# Side-chain swaps in a minibinder against a Streptomyces NTF2 family protein

A tryptophan on a β-strand is the landmark of this site, offering a broad aromatic surface with an arginine close by. The target is a nuclear transport factor 2 family protein from Streptomyces, and the binder is a helical, 69-residue minibinder. All structures and binding effects here are computed, so treat them as plausible estimates rather than measurements.

Target sequence: MSQEHEDVSAAIDGELRLMDPAVRLSRSIAETLLDPEFVEIGASGRRWTYEEVLIALPDLDGGGADSPRYEPSGMTGVVLGPGLVHLTYETVIGGDRARRSSLWRRRAGETSWRMYYHQATPVPAGEEPRDRAPSDSG

Starting binder: SEEARRELLALLRRYPFERAAREIVRRAQSGGPEYFIAALDIVREYRERFSPEFRRDFYRWVHRDFFIL

Modelled complex:
Amino acid sequence: MSQEHEDVSAAIDGELRLMDPAVRLSRSIAETLLDPEFVEIGASGRRWTYEEVLIALPDLDGGGADSPRYEPSGMTGVVLGPGLVHLTYETVIGGDRARRSSLWRRRAGETSWRMYYHQATPVPAGEEPRDRAPSDSG
Amino acid sequence: SEEARRELLALLRRYPFERAAREIVRRAQSGGPEYFIAALDIVREYRERFSPEFRRDFYRWVHRDFFIL
Repeated sequence: MSQEHEDVSAAIDGELRLMDPAVRLSRSIAETLLDPEFVEIGASGRRWTYEEVLIALPDLDGGGADSPRYEPSGMTGVVLGPGLVHLTYETVIGGDRARRSSLWRRRAGETSWRMYYHQATPVPAGEEPRDRAPSDSG
Repeated sequence: SEEARRELLALLRRYPFERAAREIVRRAQSGGPEYFIAALDIVREYRERFSPEFRRDFYRWVHRDFFIL
């Protein structure tokens, strides 16, 4: 029981760290939280790899005050096997609601947990049209 | 990809800035991850050229579509 609780807590902590702008702006910190085989399937169905995500993260939060912040809730974790935790939860960000699933992995002989997989499904009730472009001004 | 980035940067030379900005977003919406990443880089690099309203809309949109966490 205490080992499974510790494993779930470590995965949750890692998930929350990856929502922190300071972590997302630092490749050297963020790369310690992602498994080298990491994959994400984005809301549009696009597949994102470890390297693509690490390149994109600082630019995502490079907006400073312009960038919205994640508001997570309902974080639940289950140990699916040795070194494997499945997290589910919900976020609100920029007024948009999403349900999320991630897999965290601790490789044999290591102590650190890394995100192996993430997928989010937007909740339709507050969605914006996907093809609406940001407006311009100078 | 350096090629995707070059293609998007070329739009800034081809069109008036406001139109180029819309085309960059459109290409990011319809292209693969390399175009999405290139658009992120360009908006960050040319940040001061974009209005505060455009930046807020842009960063809201990317956090909805491109979703690590």

Binder helix 3 initially lies across that tryptophan, W48, and the target's helical stretch from E52 to L60. Helix 4 reaches target L60, D66 and D96, then ends in a short tail. Each variant is built on the current lead, the best design so far, and compared with it.

## Variant 1: F36→V

With F36→V, the binder is predicted to bind far more strongly than the starting design. On helix 3, phenylalanine touches only target W48, while valine touches both W48 and R46. Binder P33 also picks up R46. The smaller side chain probably lets this end of the helix settle against the strand. This variant becomes the current lead.

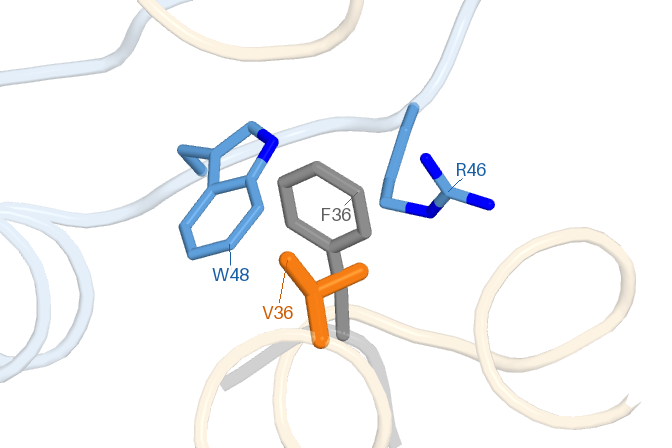
F36→V, with the old side chain in gray, the new one in orange, and target R46 and W48 in blue. The close-ups each come from a single predicted structure, whose polar contacts are dashed; the text counts only contacts that most of the models share.

## Variant 2: R60→H + F66→Y

Computationally, the binder carrying R60→H + F66→Y binds less well than the current lead. On helix 4, histidine 60 trades a salt bridge to target D96 for a hydrogen bond. Tyrosine 66 keeps target W48, A56 and L60 and adds V53. Either the lost charge pair or a hydroxyl in greasy surroundings could be responsible, and neither swap is kept.

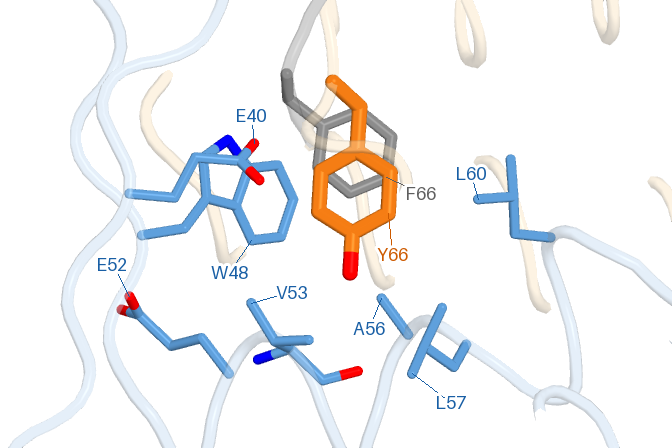
F66→Y beside target W48, V53, A56 and L60.

## Variant 3: V36→L

Once V36→L is made, the modelled interaction is severely undermined. Leucine still rests on target W48 but loses R46, the same pattern phenylalanine shows. Being hydrophobic is apparently not enough here, and valine's short, branched shape seems to matter. V36 stays.

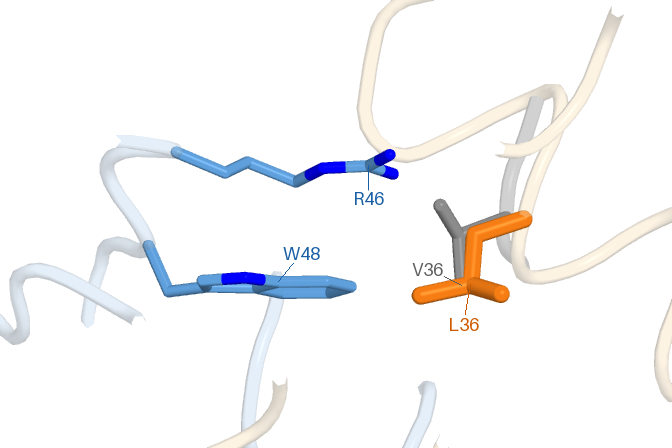
V36→L beside target R46 and W48.

## Variant 4: P33→I + V36→M

The P33→I + V36→M variant is predicted to bind far more weakly than the current lead. Isoleucine 33 keeps target W48 but gives up R46 and E52, and methionine 36 finds no stable partner. Binder I37 also loses target W48 and E52, suggesting that the start of helix 3 loosens. The two effects cannot be separated, and both swaps are dropped.

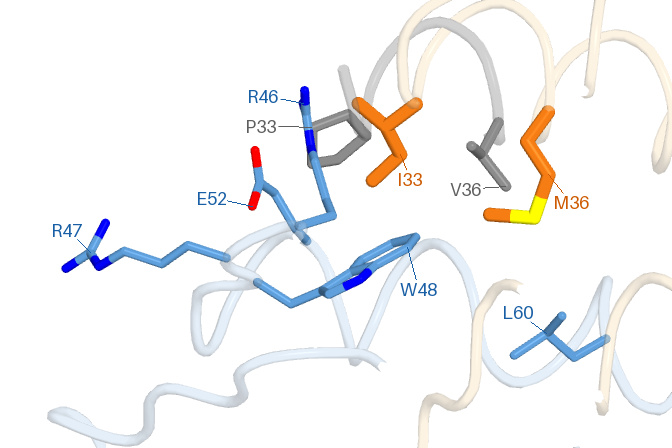
P33→I + V36→M with target R46, W48 and E52.

## Variant 5: R64→N + D65→E

In the calculations, R64→N + D65→E binds comparably to the current lead. Asparagine 64 stays against target D96 and adds a hydrogen bond to the I93 backbone. Glutamate 65 retains the aspartate's links to target A43, S44 and R46 and reaches G42 and W48. Meanwhile, binder I68 loses its backbone hydrogen bond to target E40. The added contacts bring no clear benefit, so the current lead stands.

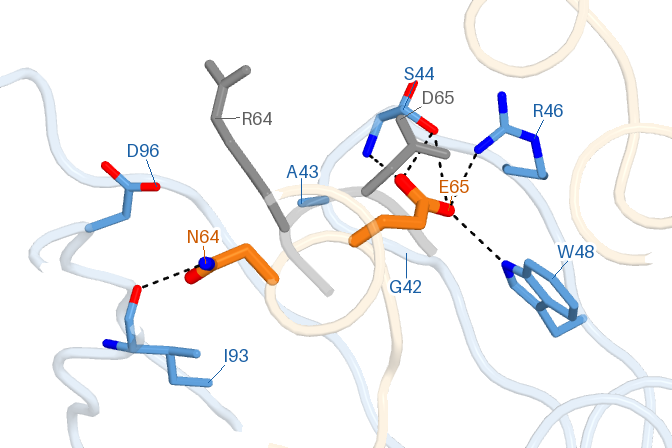
R64→N + D65→E with target S44, R46, W48, I93 and D96.

## Variant 6: V62→F + L69→K

Making V62→F + L69→K greatly weakens the predicted interaction. Valine 62 sits against target L60, which the larger phenylalanine only grazes. At the binder's tip, lysine 69 leaves the leucine's partners, target L18 and M115, for Y70 and I93. Losing that hydrophobic anchor is a plausible cause, though position 62 may contribute. Neither swap is carried forward.

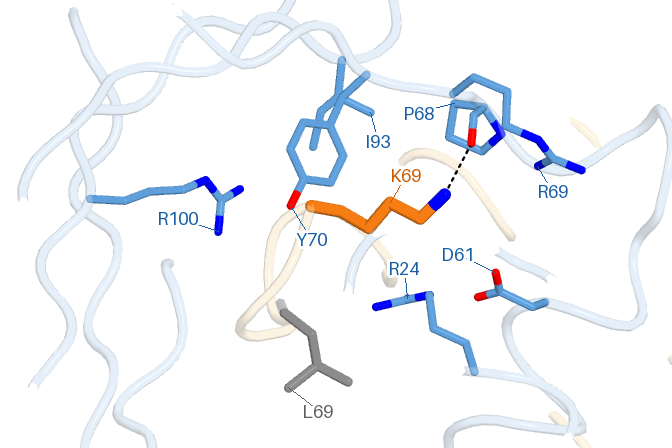
L69→K near target Y70 and I93, with the old binder overlaid on the new pose.

## Variant 7: A28→Y

With A28→Y, the binder is expected to bind more weakly than the current lead. This helix 2 position hydrogen-bonds to target R46 through its backbone, whichever side chain it carries. The binder's tail even gains some packing, so the contacts do not explain the decline. A28 stays.

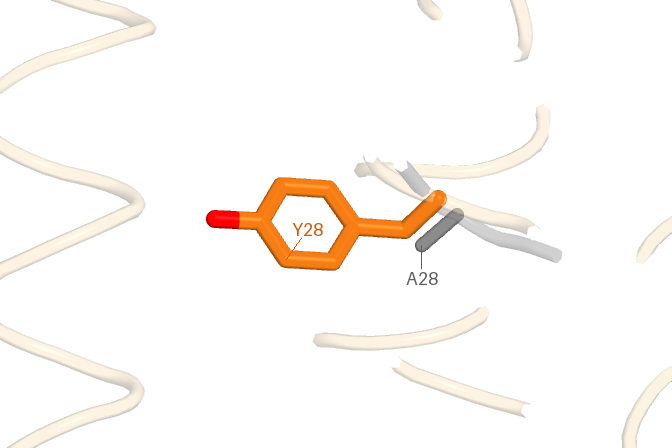
A28→Y, with no target residue near enough to be drawn.

## Variant 8: V36→D

Computationally, V36→D compares very unfavorably with the current lead. Aspartate keeps contact with target R46 and W48 and adds a salt bridge to R46, while binder F66 loses target L60. A likely reading is that stripping water from a carboxylate beside the tryptophan costs more than the salt bridge repays. Valine is retained.

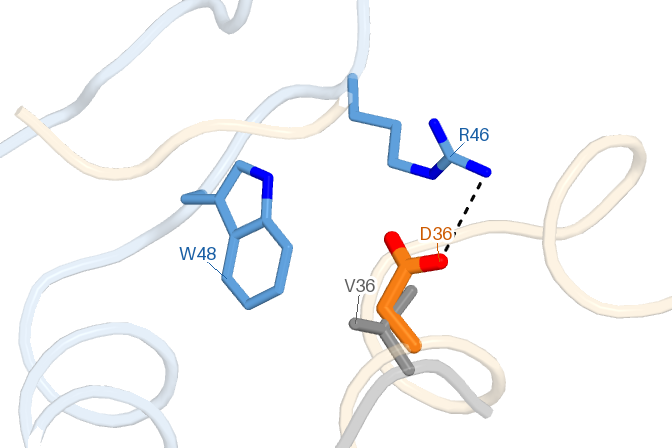
V36→D beside target R46 and W48.

## Variant 9: F66→E

Once F66→E is made, the predicted interaction is strengthened. Phenylalanine at this end of helix 4 lies against target W48, A56 and L60. Glutamate keeps W48, hydrogen-bonds to it and to S44, and forms a salt bridge with R46. The pose shifts, bringing binder F67 onto target A98 and P122 and taking binder R55 off target D66.

Unlike aspartate 36, this carboxylate has hydrogen-bond partners as well as a countercharge, which may be why it pays off. The variant becomes the current lead.

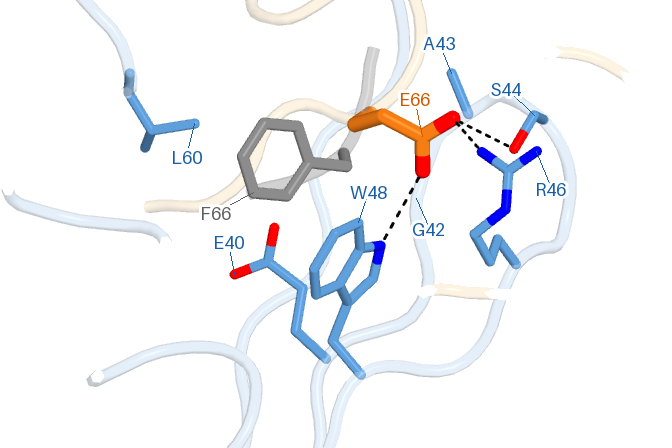
F66→E with target S44, R46, W48 and L60.

## Variant 10: V25→F + V36→Y

The V25→F + V36→Y binder is predicted to bind much more weakly than the current lead. Position 25, on helix 2, has no lasting target contact before or after. Tyrosine 36 holds target W48 but loses R46, and binder D65 loses its backbone bonds to target A43 and S44. This fits the other large residues at 36, although F25 may share the blame. Both swaps are discarded.

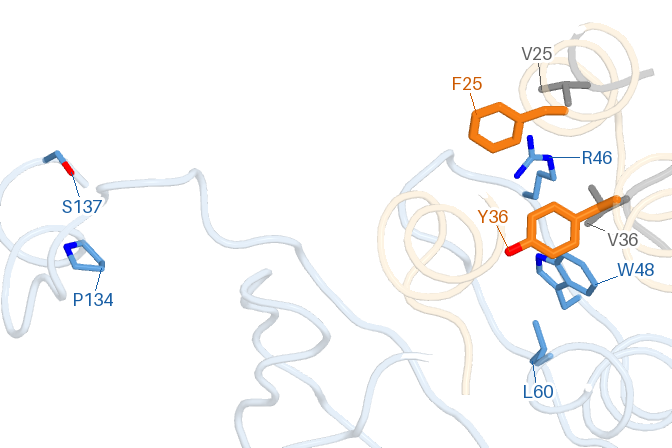
V25→F + V36→Y with target R46, W48, L60, P134 and S137.

## Variant 11: R26→N

As modelled, the binder carrying R26→N binds about as well as the current lead. Neither side chain at this helix 2 position engages the target consistently, which probably explains the indifference. The swap is not adopted.

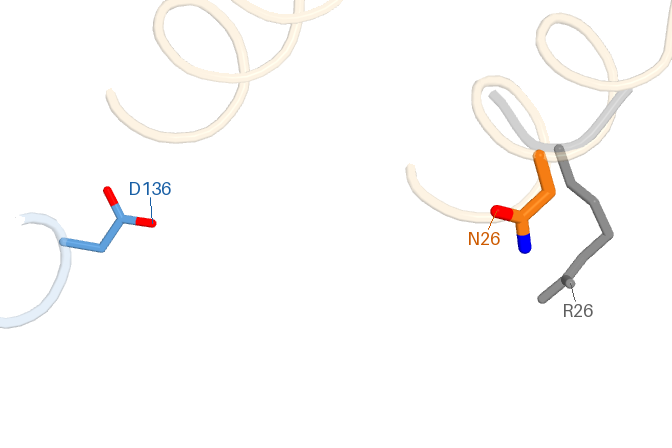
R26→N with target D136.

## Variant 12: W61→F + E66→Y

After W61→F + E66→Y, the computed interaction is much weaker. Binder position 61 has no persistent target partner in either form. Tyrosine 66 touches target R46 and W48 and hydrogen-bonds to R46, but the salt bridge and the hydrogen bonds to S44 and W48 are gone. That loss is the visible suspect, though F61 could affect the binder's own fold. The current lead is unchanged.

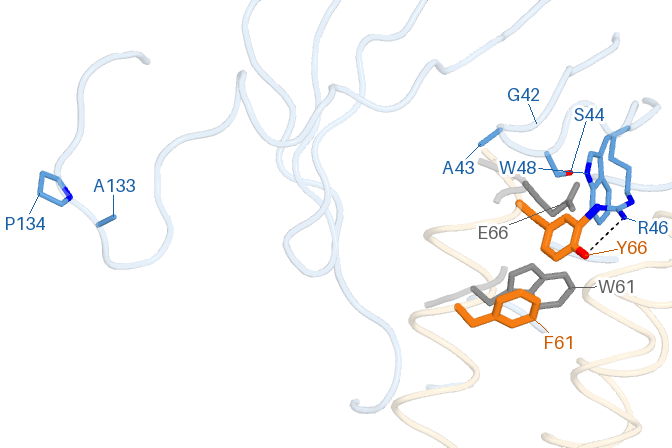
W61→F + E66→Y with target S44, R46 and W48.

## Variant 13: D41→R + F67→D

With D41→R + F67→D, the binder is predicted to bind more strongly than the current lead. On helix 3, aspartate 41 sits near the like charge of target D59, and arginine turns that encounter into a salt bridge. In the tail, aspartate 67 exchanges the phenylalanine's packing around target A98, A120 and P122 for a salt bridge to R100 and a hydrogen bond to the A43 backbone.

Both swaps improve charge pairing, so neither can take sole credit. They go forward together in the new current lead.

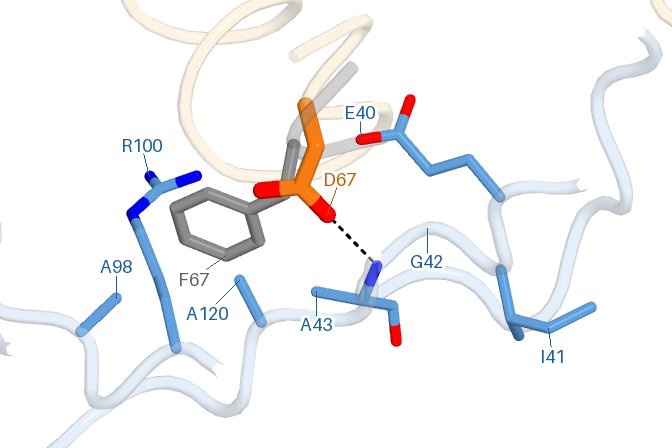
F67→D with target A43, A98, R100 and A120.

## Variant 14: E66→I

Computationally, E66→I binds far less favorably than the current lead. Isoleucine keeps only the packing against target W48 and cannot replace the polar bonds to S44, R46 and W48. Binder L40 also loses target A56, and binder Y59 loses target L60. This single swap supports the idea that the glutamate's polar network matters, and E66 stays.

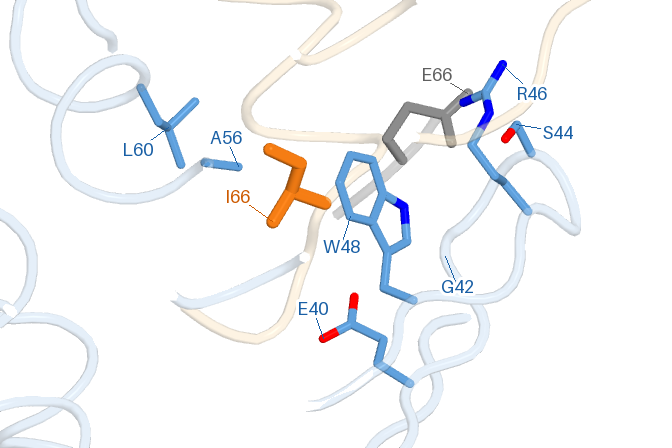
E66→I with target S44, R46, W48, A56 and L60.

## Variant 15: H63→R

Once H63→R is made, the predicted interaction stays about level with the current lead. On helix 4, histidine nestles among target L60, P68, Y70 and I93 and hydrogen-bonds to Y70. Arginine keeps L60 and pairs with target D61, but also approaches the positive charge of target R24. The gains and losses may simply cancel, and histidine is kept.

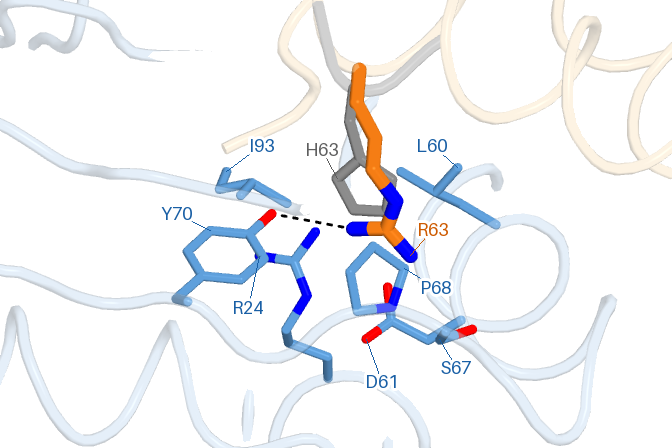
H63→R with target R24, L60, D61 and Y70.

## Variant 16: E66→F

The E66→F binder is expected to bind more weakly than the current lead. Restoring phenylalanine recovers packing on target A56 and L60 alongside W48, but sacrifices the polar network. Binder D67 also loses its hydrogen bond to target A43. The preference for glutamate seen in variant 9 thus holds with R41 and D67 present, and the swap is dropped.

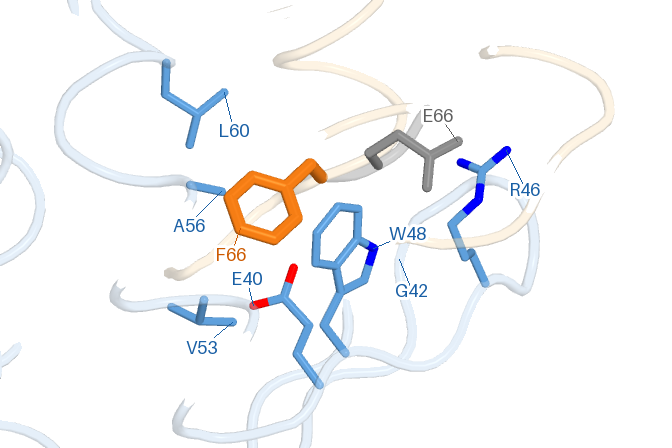
E66→F with target R46, W48, A56 and L60.

## Variant 17: E66→Y

In the calculations, E66→Y alone compares unfavorably with the current lead. Tyrosine touches only target W48 and makes none of the glutamate's polar bonds, while binder Y59 and H63 lose target L60 and I93, respectively. The drop is smaller than in variant 12, but the backgrounds differ, so the gap cannot be assigned to W61→F. Glutamate remains.

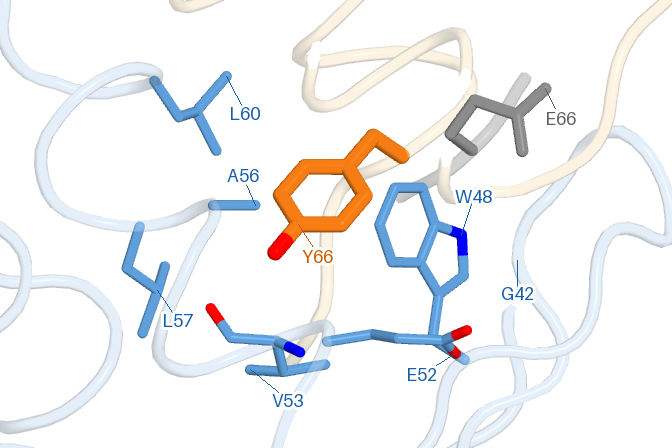
E66→Y with target W48, V53, A56 and L60.

## The final design: F36→V + D41→R + F66→E + F67→D

The best design overall is variant 13. It is predicted to bind far more strongly than the start, and its interface is modelled with confidence.

Final binder: SEEARRELLALLRRYPFERAAREIVRRAQSGGPEYVIAALRIVREYRERFSPEFRRDFYRWVHRDEDIL

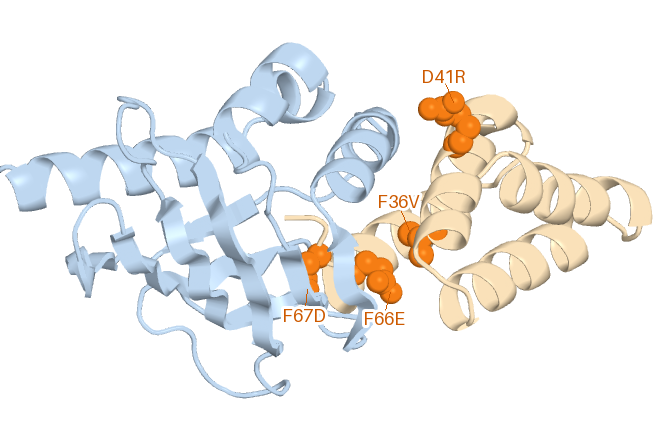
The whole final complex, with the target in pale blue, the binder in pale orange, and side chains that differ from the start as orange spheres.

## What this target wants from a binder

The predictions favor two kinds of side chain around target R46 and W48. Binder position 36 does best with a compact, nonpolar valine that touches both. Position 66 does best with glutamate, which pairs with R46 and hydrogen-bonds to target S44 and W48.

Elsewhere, they favor complementary charges: arginine at binder 41 facing target D59 and aspartate at 67 facing target R100, although these are tested only together. Binder P33, I37, L40, Y59, V62, I68 and L69 supply hydrophobic packing. Of these, 33, 62 and 69 are changed only in double swaps, which fare much worse, so keeping them is the cautious choice. Positions 26, 63, 64 and 65 tolerate the substitutions tried.

The predictions argue against larger residues or aspartate at 36, aromatics or isoleucine at 66, and tyrosine at 28. They also discourage judging a swap by a new salt bridge alone: acids at binder 36 and 66 both reach target R46, yet only the one at 66 improves predicted binding.